Q: The target is a cupin from the Rhizobium/Agrobacterium group, and the binder is a nanobody.

Target sequence: MSLLRISTIVALCVAAQLAHPFAASGGELEDVVTVFEHELPNSPGKKLVALVVNYGPGGKSDAHTHAKSAFVYARVLSGSIRSKVNDEDEKVYKVGEQFFELPGSKHEVSENASSTEPASLLAVFIVETGDEPLTSAEK

Starting nanobody: QVQLQESGGGLVQAGGSLRLSCAASGNFFSLLAMGWYRQAPGKEREFVAAIFSRGTTFYADSVKGRFTISRDNAKNTVYLQMNSLKPEDTAVYYCASIAFGYWGQGTQVTVSS

This is the structural model for those sequences.
Amino acid sequence: MSLLRISTIVALCVAAQLAHPFAASGGELEDVVTVFEHELPNSPGKKLVALVVNYGPGGKSDAHTHAKSAFVYARVLSGSIRSKVNDEDEKVYKVGEQFFELPGSKHEVSENASSTEPASLLAVFIVETGDEPLTSAEK
Amino acid sequence: QVQLQESGGGLVQAGGSLRLSCAASGNFFSLLAMGWYRQAPGKEREFVAAIFSRGTTFYADSVKGRFTISRDNAKNTVYLQMNSLKPEDTAVYYCASIAFGYWGQGTQVTVSS
């Protein structure tokens, strides 16, 4: 019961915070929203964070890295996503397809594969509590 | 479960305006990216406009400058203001939860010449 109140408060605060911390993720054609976050009681010191990344037509994220401890699982919710992690070949993922990123991976390409349709991606992070920011622009 | 109900369609003369509404219910997650699609008889459903929860908007080239999408998050309602309507805009308009591919039942817009 008290967890539902905490989740509601976090959702409101997270929405405001997501608007600011993730503004570097490709500007007006991309929107990144935290939709779930919870500590992992069976893995003390770690948390799960679920993000939804929405792309307008032709939208892209800049090349980026994730927090050092972050394992990322990603699944396409709608549309098509073009993704390249580390030195692997770039691939287009369709609805229901998935990929993952080991800790320390560099996400070179993440973008909507369509210039005419929007796309959406679920990204689930397992990460050490306090290992922030979850995503940093590559320099 | 996401439920989407469109309203505001009808018959209008070319050059006229209509405002569509979409009443949405569902969890916060499924309403993050909302939009409008349309389907004319014998054609594929096509993207019209999208709006994200933070207010960012996107438009198909064919409607840019004539249509405006907006949302009222307090009411879980998405709007499509359609100005300078053309006969080519005649279609069934569907409200959509874009991330999860849910559509409403649609509302007919007919633009007479």

How does this design sit?

A: Every structure here is computed, and each swap's effect is inferred from the predicted interface rather than measured. Numbering is sequential along each chain, not by an antibody scheme.

The nanobody lies across the target's strands. In CDR1, Phe28, Phe29 and Leu32 cover target Val33, Val35 and Val52, while Ala33 meets target Asn54. CDR2 spans target Glu28 to Asp31 and Asn54 to Pro57. CDR3 reaches target Leu77, Ser78 and Pro118, and framework Phe47 rests on target Pro57 and Pro118.

Q: The first step swaps binder phenylalanine 29 to leucine and phenylalanine 58 to lysine. What happens?

A: Phe29 touches target Val35 and Val52, and Phe58 covers target Glu28, Leu29, Gly56 and Pro57. The variant is a far poorer predicted binder, with no reliable placement. A charge may suit Phe58's largely nonpolar seat badly, though neither swap is isolated.

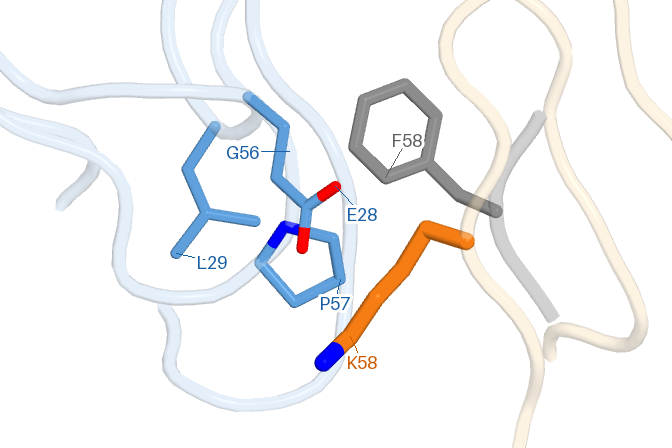
Binder phenylalanine 58 (gray, old) to lysine (orange, new), with target Glu28, Leu29, Gly56 and Pro57 in blue. Only one of the repeated predictions is pictured each time, with dashes for its possible hydrogen bonds; the text goes by what most predictions agree on, which may be fewer bonds.

Q: What about phenylalanine 29 to tyrosine with phenylalanine 52 to valine?

A: Phe29 sits on those same valines, and Phe52 lies against target Asp31, Asn54 and Tyr55. The calculation strongly disfavors the pair and settles on no clear pose. Valine may be too short to replace the ring.

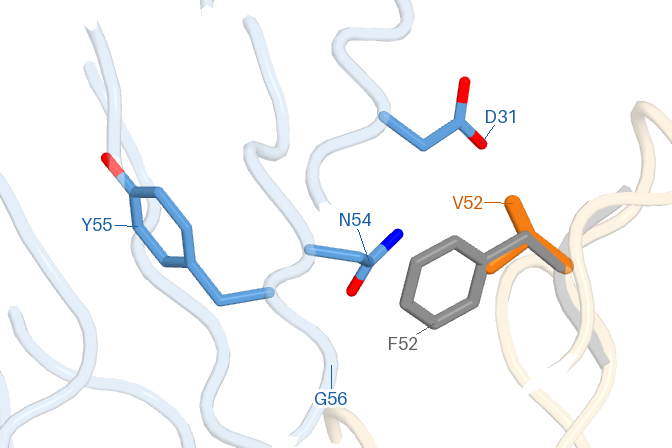
Phenylalanine 52 to valine, overlaid on the earlier pose, near target Asp31, Asn54 and Tyr55.

Q: And phenylalanine 52 to lysine with phenylalanine 58 to histidine?

A: Together these rings cover target Glu28, Leu29, Asp31 and Asn54 through Pro57. The modelled interaction gets much weaker, and the placement becomes uncertain. Despite its acidic residues, this patch seems to prefer hydrophobic rings.

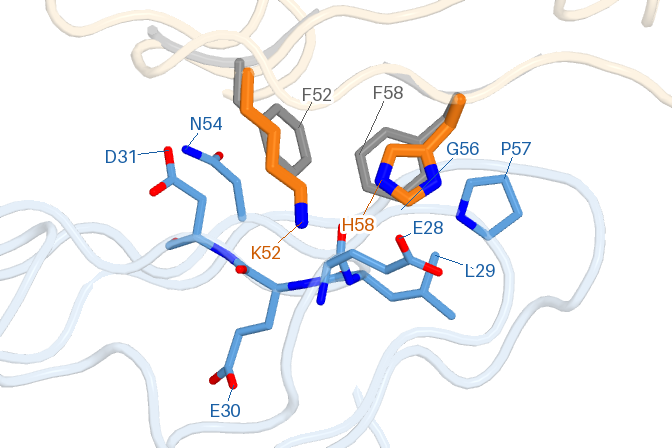
Phenylalanine 52 to lysine and phenylalanine 58 to histidine, near target Leu29, Asp31, Asn54 and Pro57.

Q: How do phenylalanine 52 to tyrosine and isoleucine 98 to leucine fare?

A: Phe52 meets target Asp31, Asn54 and Tyr55. Ile98 touches target Pro118, and its backbone hydrogen-bonds to target Ser78. This is a poorer predicted binder, without a dependable pose. The added hydroxyl or the shifted branch could be responsible.

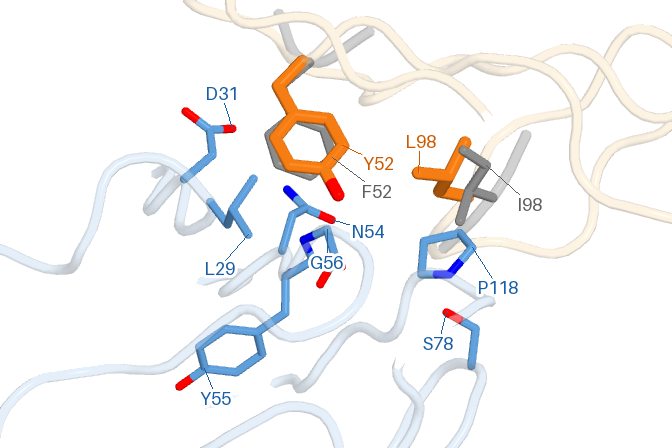
Phenylalanine 52 to tyrosine and isoleucine 98 to leucine, near target Asp31, Tyr55, Ser78 and Pro118.

Q: What does phenylalanine 29 to threonine do alone?

A: Phe29 rests on target Val35 and Val52. The calculation favors the swap, making this the current lead. Thr29 keeps only the Val35 contact, so the ring appears dispensable, but the contacts don't explain the gain.

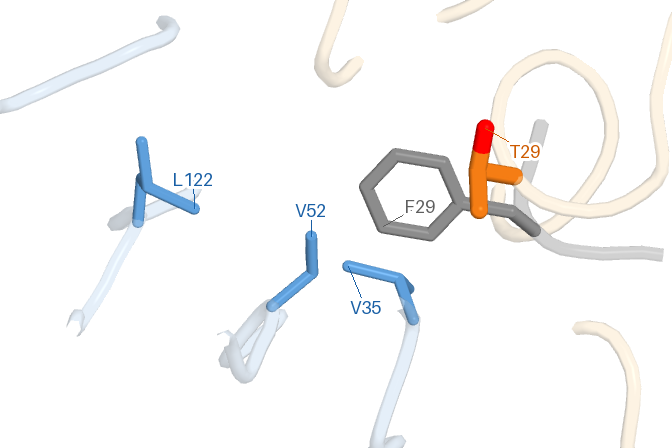
Phenylalanine 29 to threonine, near target Val35, Val52 and Leu122.

Q: Next come serine 53 to phenylalanine, threonine 56 to glycine and alanine 99 to proline. What follows?

A: The old contacts are all faint: Ser53 with target Asp31 and Val33, Thr56 with target Glu28, and Ala99 around target Asn54, Leu77 and Ser120. The modelled interaction gets far weaker, and no trustworthy pose emerges. Added bulk or altered backbone flexibility might disturb the loops.

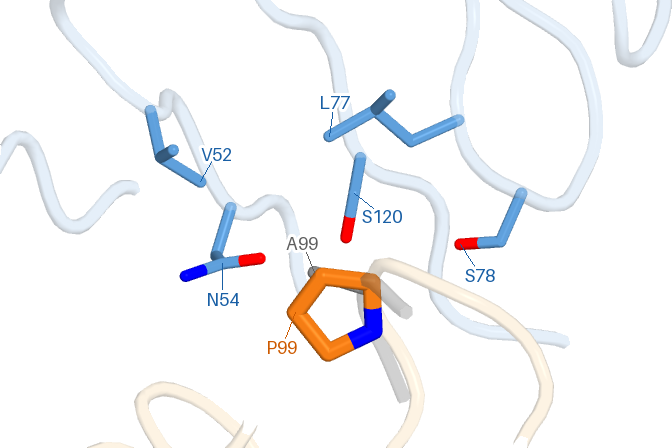
Alanine 99 to proline, near target Asn54, Leu77 and Ser120.

Q: What about leucine 32 to asparagine, arginine 54 to lysine and alanine 99 to serine?

A: Leu32 touches target Val33 and Val52, Arg54 forms a salt bridge with target Asp31, and Ala99 has only those faint contacts. The result is a better predicted binder, and all three swaps carry forward.

Asn32 and Ser99 both hydrogen-bond to target Asn54, and Ser99's backbone bonds to target Ser120. Lys54 bonds to the backbone of target Gly27 and Glu30, and Thr56 to target Glu28. Satisfying these polar groups probably helps, though no single swap can take credit.

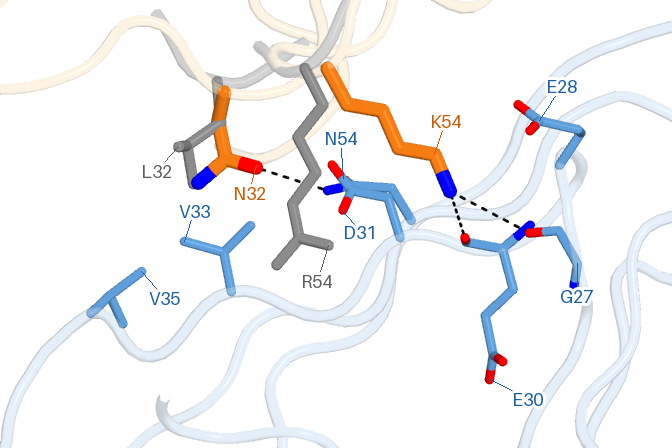
Arginine 54 to lysine and leucine 32 to asparagine, near target Gly27, Glu30, Asp31 and Asn54.

Q: And lysine 54 to tyrosine with phenylalanine 58 to leucine?

A: Lys54 holds those backbone bonds and leans on target Asp31, while Phe58 covers target Leu29, Gly56 and Pro57. This step is heavily disfavored by the calculation, leaving the pose unresolved. Losing the charge, the flat ring at 58, or both could explain it.

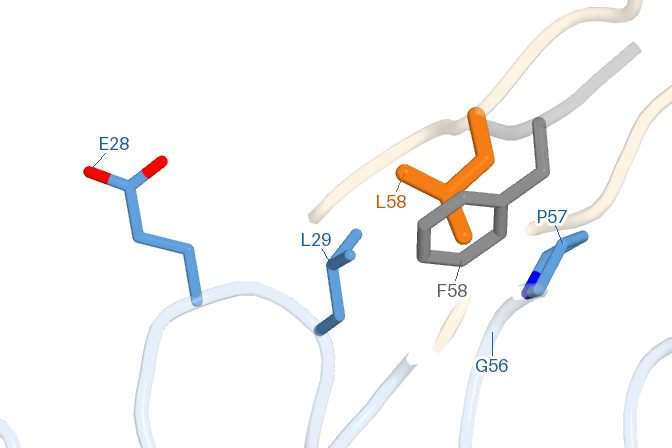
Phenylalanine 58 to leucine, near target Leu29, Gly56 and Pro57.

Q: How about lysine 54 to arginine with threonine 56 to serine?

A: Lys54 bonds to target Gly27 and Glu30, and Thr56 to target Glu28. The modelled interaction is weaker than the current lead's. Arg54 keeps the Glu30 bond and regains the salt bridge to target Asp31, but Ser56 only grazes Glu28, and Phe52 trades target Leu29 for Gly56. Those losses may outweigh the bridge.

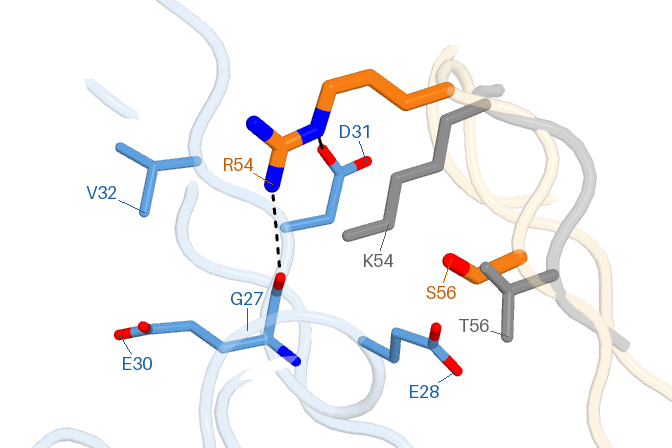
Lysine 54 to arginine and threonine 56 to serine, near target Gly27, Glu28, Glu30 and Asp31.

Q: What comes of phenylalanine 28 to threonine and serine 30 to glycine?

A: Neither residue steadily touches the target in the current lead. The calculation favors the pair, and both are kept. The pose shifts: Thr28 stays free, Gly30 brushes target Val35, Thr56 bonds to target Glu28's backbone, and Ile98 reaches target Asn54. The benefit looks indirect, perhaps through loop shape.

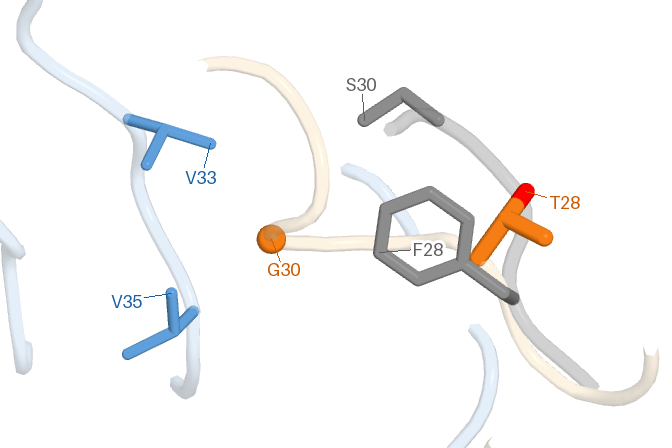
Serine 30 to glycine and phenylalanine 28 to threonine, with the old binder overlaid on the new pose, near target Val33 and Val35.

Q: And serine 99 to glycine?

A: Ser99 now rests against target Leu77. The swap gives a much poorer predicted binder. Gly99 makes only glancing contacts, and Ile98 loses target Asn54 and its bond to target Ser78. A small side chain here likely steadies CDR3.

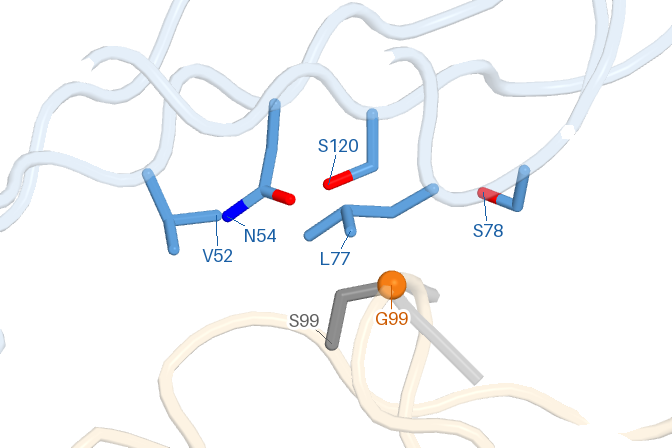
Serine 99 to glycine, near target Leu77, Ser78 and Ser120.

Q: What about isoleucine 98 to glutamate with phenylalanine 100 to tryptophan?

A: Ile98 contacts target Asn54, Ser78 and Pro118, and Phe100 also touches Ser78. The modelled interaction weakens sharply. In a shifted pose, Glu98 retains Ser78 and Pro118, Trp100 lies on target Val35 and Val52, and Ser99 leaves target Leu77. Placing a charge against proline may be costly, as may accommodating the larger ring.

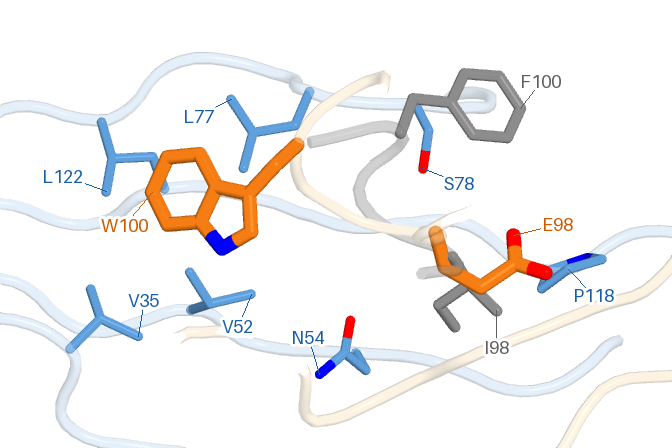
Isoleucine 98 to glutamate and phenylalanine 100 to tryptophan, near target Val35, Val52, Ser78 and Pro118.

Q: The next step swaps alanine 33 to leucine, threonine 57 to alanine and isoleucine 98 to glutamine. How does it compare?

A: Ala33 touches target Asn54, Thr57 has no stable contact, and Ile98 meets target Asn54, Ser78 and Pro118. Predicted binding is about unchanged, so the current lead stays. Leu33 still touches Asn54, and Gln98 rests on Ser78. New hydrogen bonds, from Asn32 to target Asp31 and Ser99 to target Asn54, may offset lost CDR3 packing.

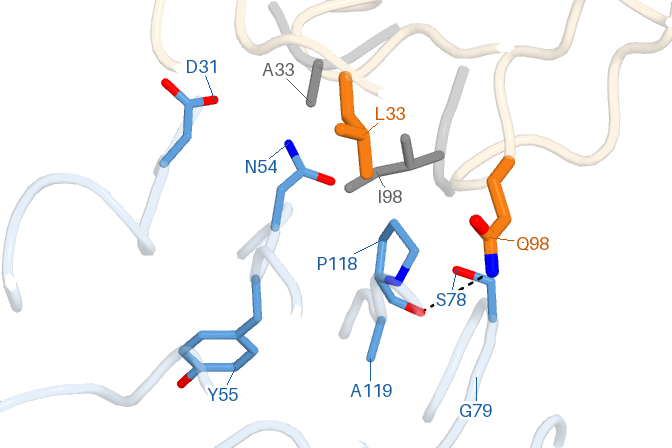
Isoleucine 98 to glutamine and alanine 33 to leucine, near target Asn54, Ser78 and Pro118.

Q: And phenylalanine 100 to asparagine?

A: Phe100 lies against target Ser78. The calculation disfavors this by a wide margin. Asn100 finds no lasting contact, the pose moves, and Phe52 loses target Leu29 and Glu30. The ring probably helps position the whole nanobody.

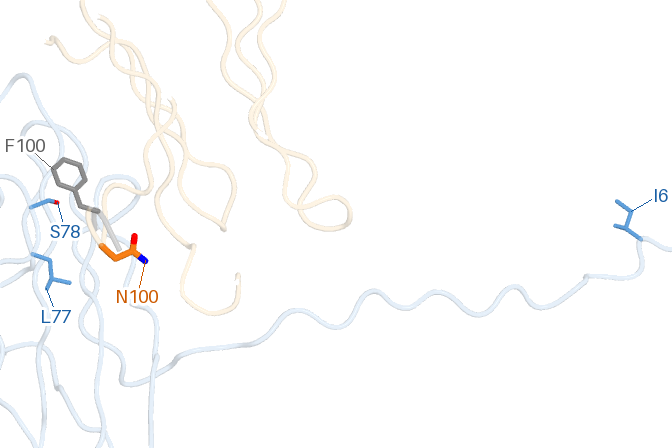
Phenylalanine 100 to asparagine, near target Ile6, Leu77 and Ser78.

Q: What do phenylalanine 52 to valine and serine 99 to threonine do?

A: Phe52 spans target Leu29, Glu30, Asp31, Asn54 and Tyr55, while Ser99 touches target Leu77. A far poorer predicted binder results. The pose shifts, Val52 keeps only Asp31 and Asn54, and Thr99 merely skims Leu77 and target Ser120. Valine again seems too small, though threonine may contribute.

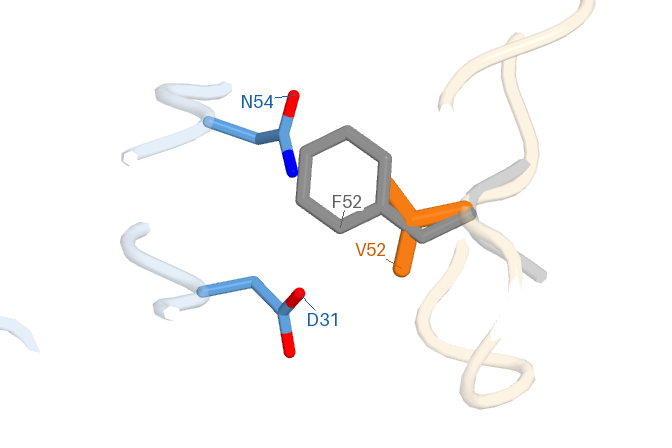
Phenylalanine 52 to valine, with the old binder overlaid on the new pose, near target Asp31 and Asn54.

Q: How about glycine 30 to valine?

A: Gly30 just brushes target Val35. The modelled interaction gets weaker. Val30 has no steady partner, and as the pose moves, Phe52, Ile98 and Ser99 each lose packing. Glycine may allow a loop shape that branched valine resists.

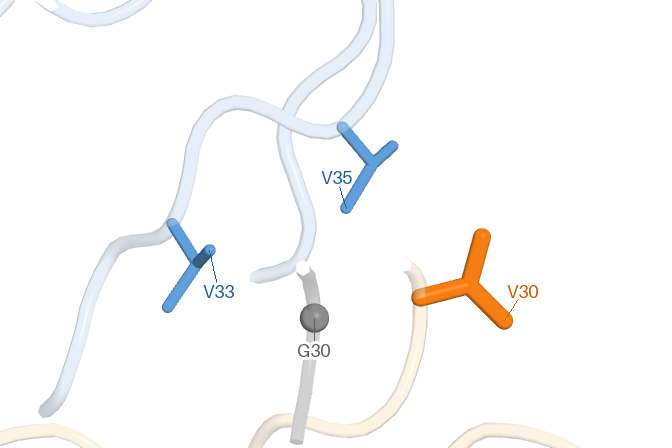
Glycine 30 to valine, near target Val33 and Val35.

Q: And alanine 33 to tyrosine with lysine 54 to arginine?

A: Ala33 touches target Asn54. Lys54 bonds to the backbone of target Gly27 and Glu30 and leans on target Glu28. The calculation favors this pair, which becomes the current lead.

In a shifted pose, Tyr33 reaches target Asn54, Tyr55 and Pro118 and hydrogen-bonds to Tyr55's backbone. Arg54 bonds to the backbone of target Glu28 and Glu30 and forms a salt bridge with target Asp31. Tyrosine plausibly fills space that alanine leaves open, but this step cannot separate the swaps.

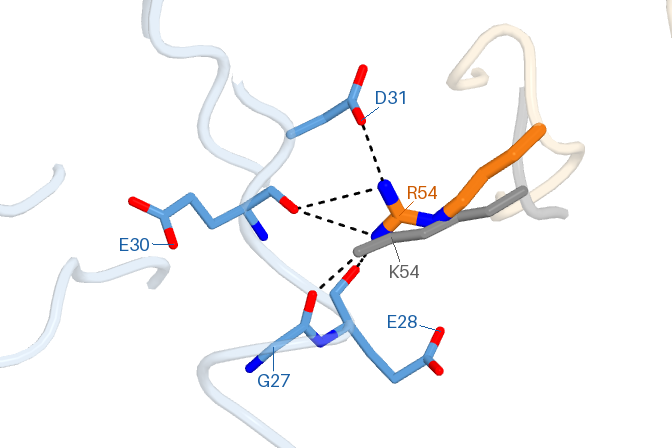
Lysine 54 to arginine, near target Gly27, Glu28, Glu30 and Asp31.

Q: What does tyrosine 33 to alanine do alone?

A: Tyr33 holds those contacts with target Asn54, Tyr55 and Pro118. Without it the design is a poorer predicted binder, so tyrosine stays. Ala33 reaches only Asn54, and hydrogen bonds from Ile98 to target Ser120 and Ser99 to target Asn54 disappear. This isolates a contribution from tyrosine, likely through both its ring and its hydroxyl.

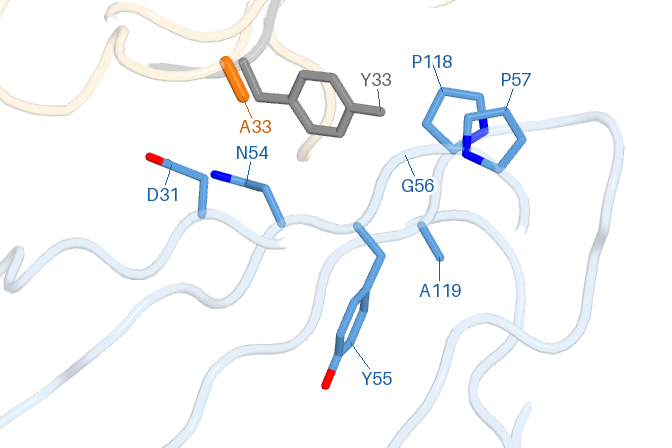
Tyrosine 33 to alanine, near target Asn54, Tyr55 and Pro118.

Q: Which design is best overall?

A: The one carrying Thr28, Thr29, Gly30, Asn32, Tyr33 and Ser99, with the original Arg54 restored. It is a far better predicted binder than the start, and its interface is modelled with confidence.

Final nanobody: QVQLQESGGGLVQAGGSLRLSCAASGNTTGLNYMGWYRQAPGKEREFVAAIFSRGTTFYADSVKGRFTISRDNAKNTVYLQMNSLKPEDTAVYYCASISFGYWGQGTQVTVSS

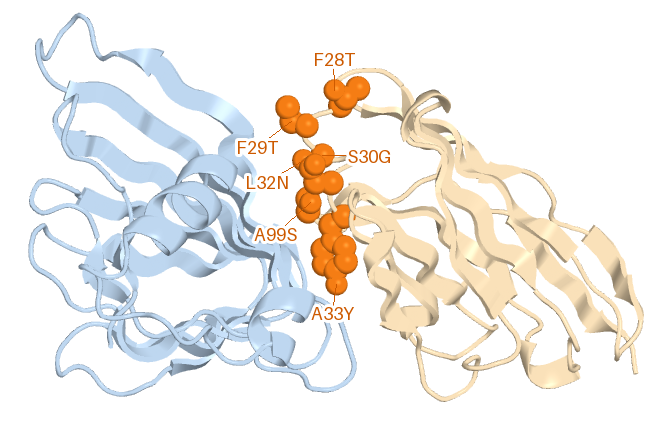
The final complex, with the target pale blue, the binder pale orange and side chains that differ from the start as orange spheres.

Q: What does this target want from a binder?

A: The predictions favor aromatic packing supported by well-placed hydrogen bonds. Binder Phe52 and Phe58 cover the area around target Leu29, Tyr33 reaches target Tyr55 and Pro118, and Phe100 lies on target Val35 and Val52. Hydrophobic Phe47 and Ile98 also meet Pro118.

Among polar residues, they favor a small serine at binder position 99, bonding to target Asn54 and Ser120, and a positive side chain at 54 beside the target's acidic Glu28, Glu30 and Asp31. In CDR1, threonine at 29 and glycine at 30 are preferred, and asparagine fits at 32.

The clearest things to avoid, each disfavored alone, are glycine at 99, asparagine at 100, valine at 30 and alanine in place of Tyr33. Every replacement of Phe52 or Phe58 is disfavored too, though always alongside another swap. Whether any of these designs really binds remains unknown.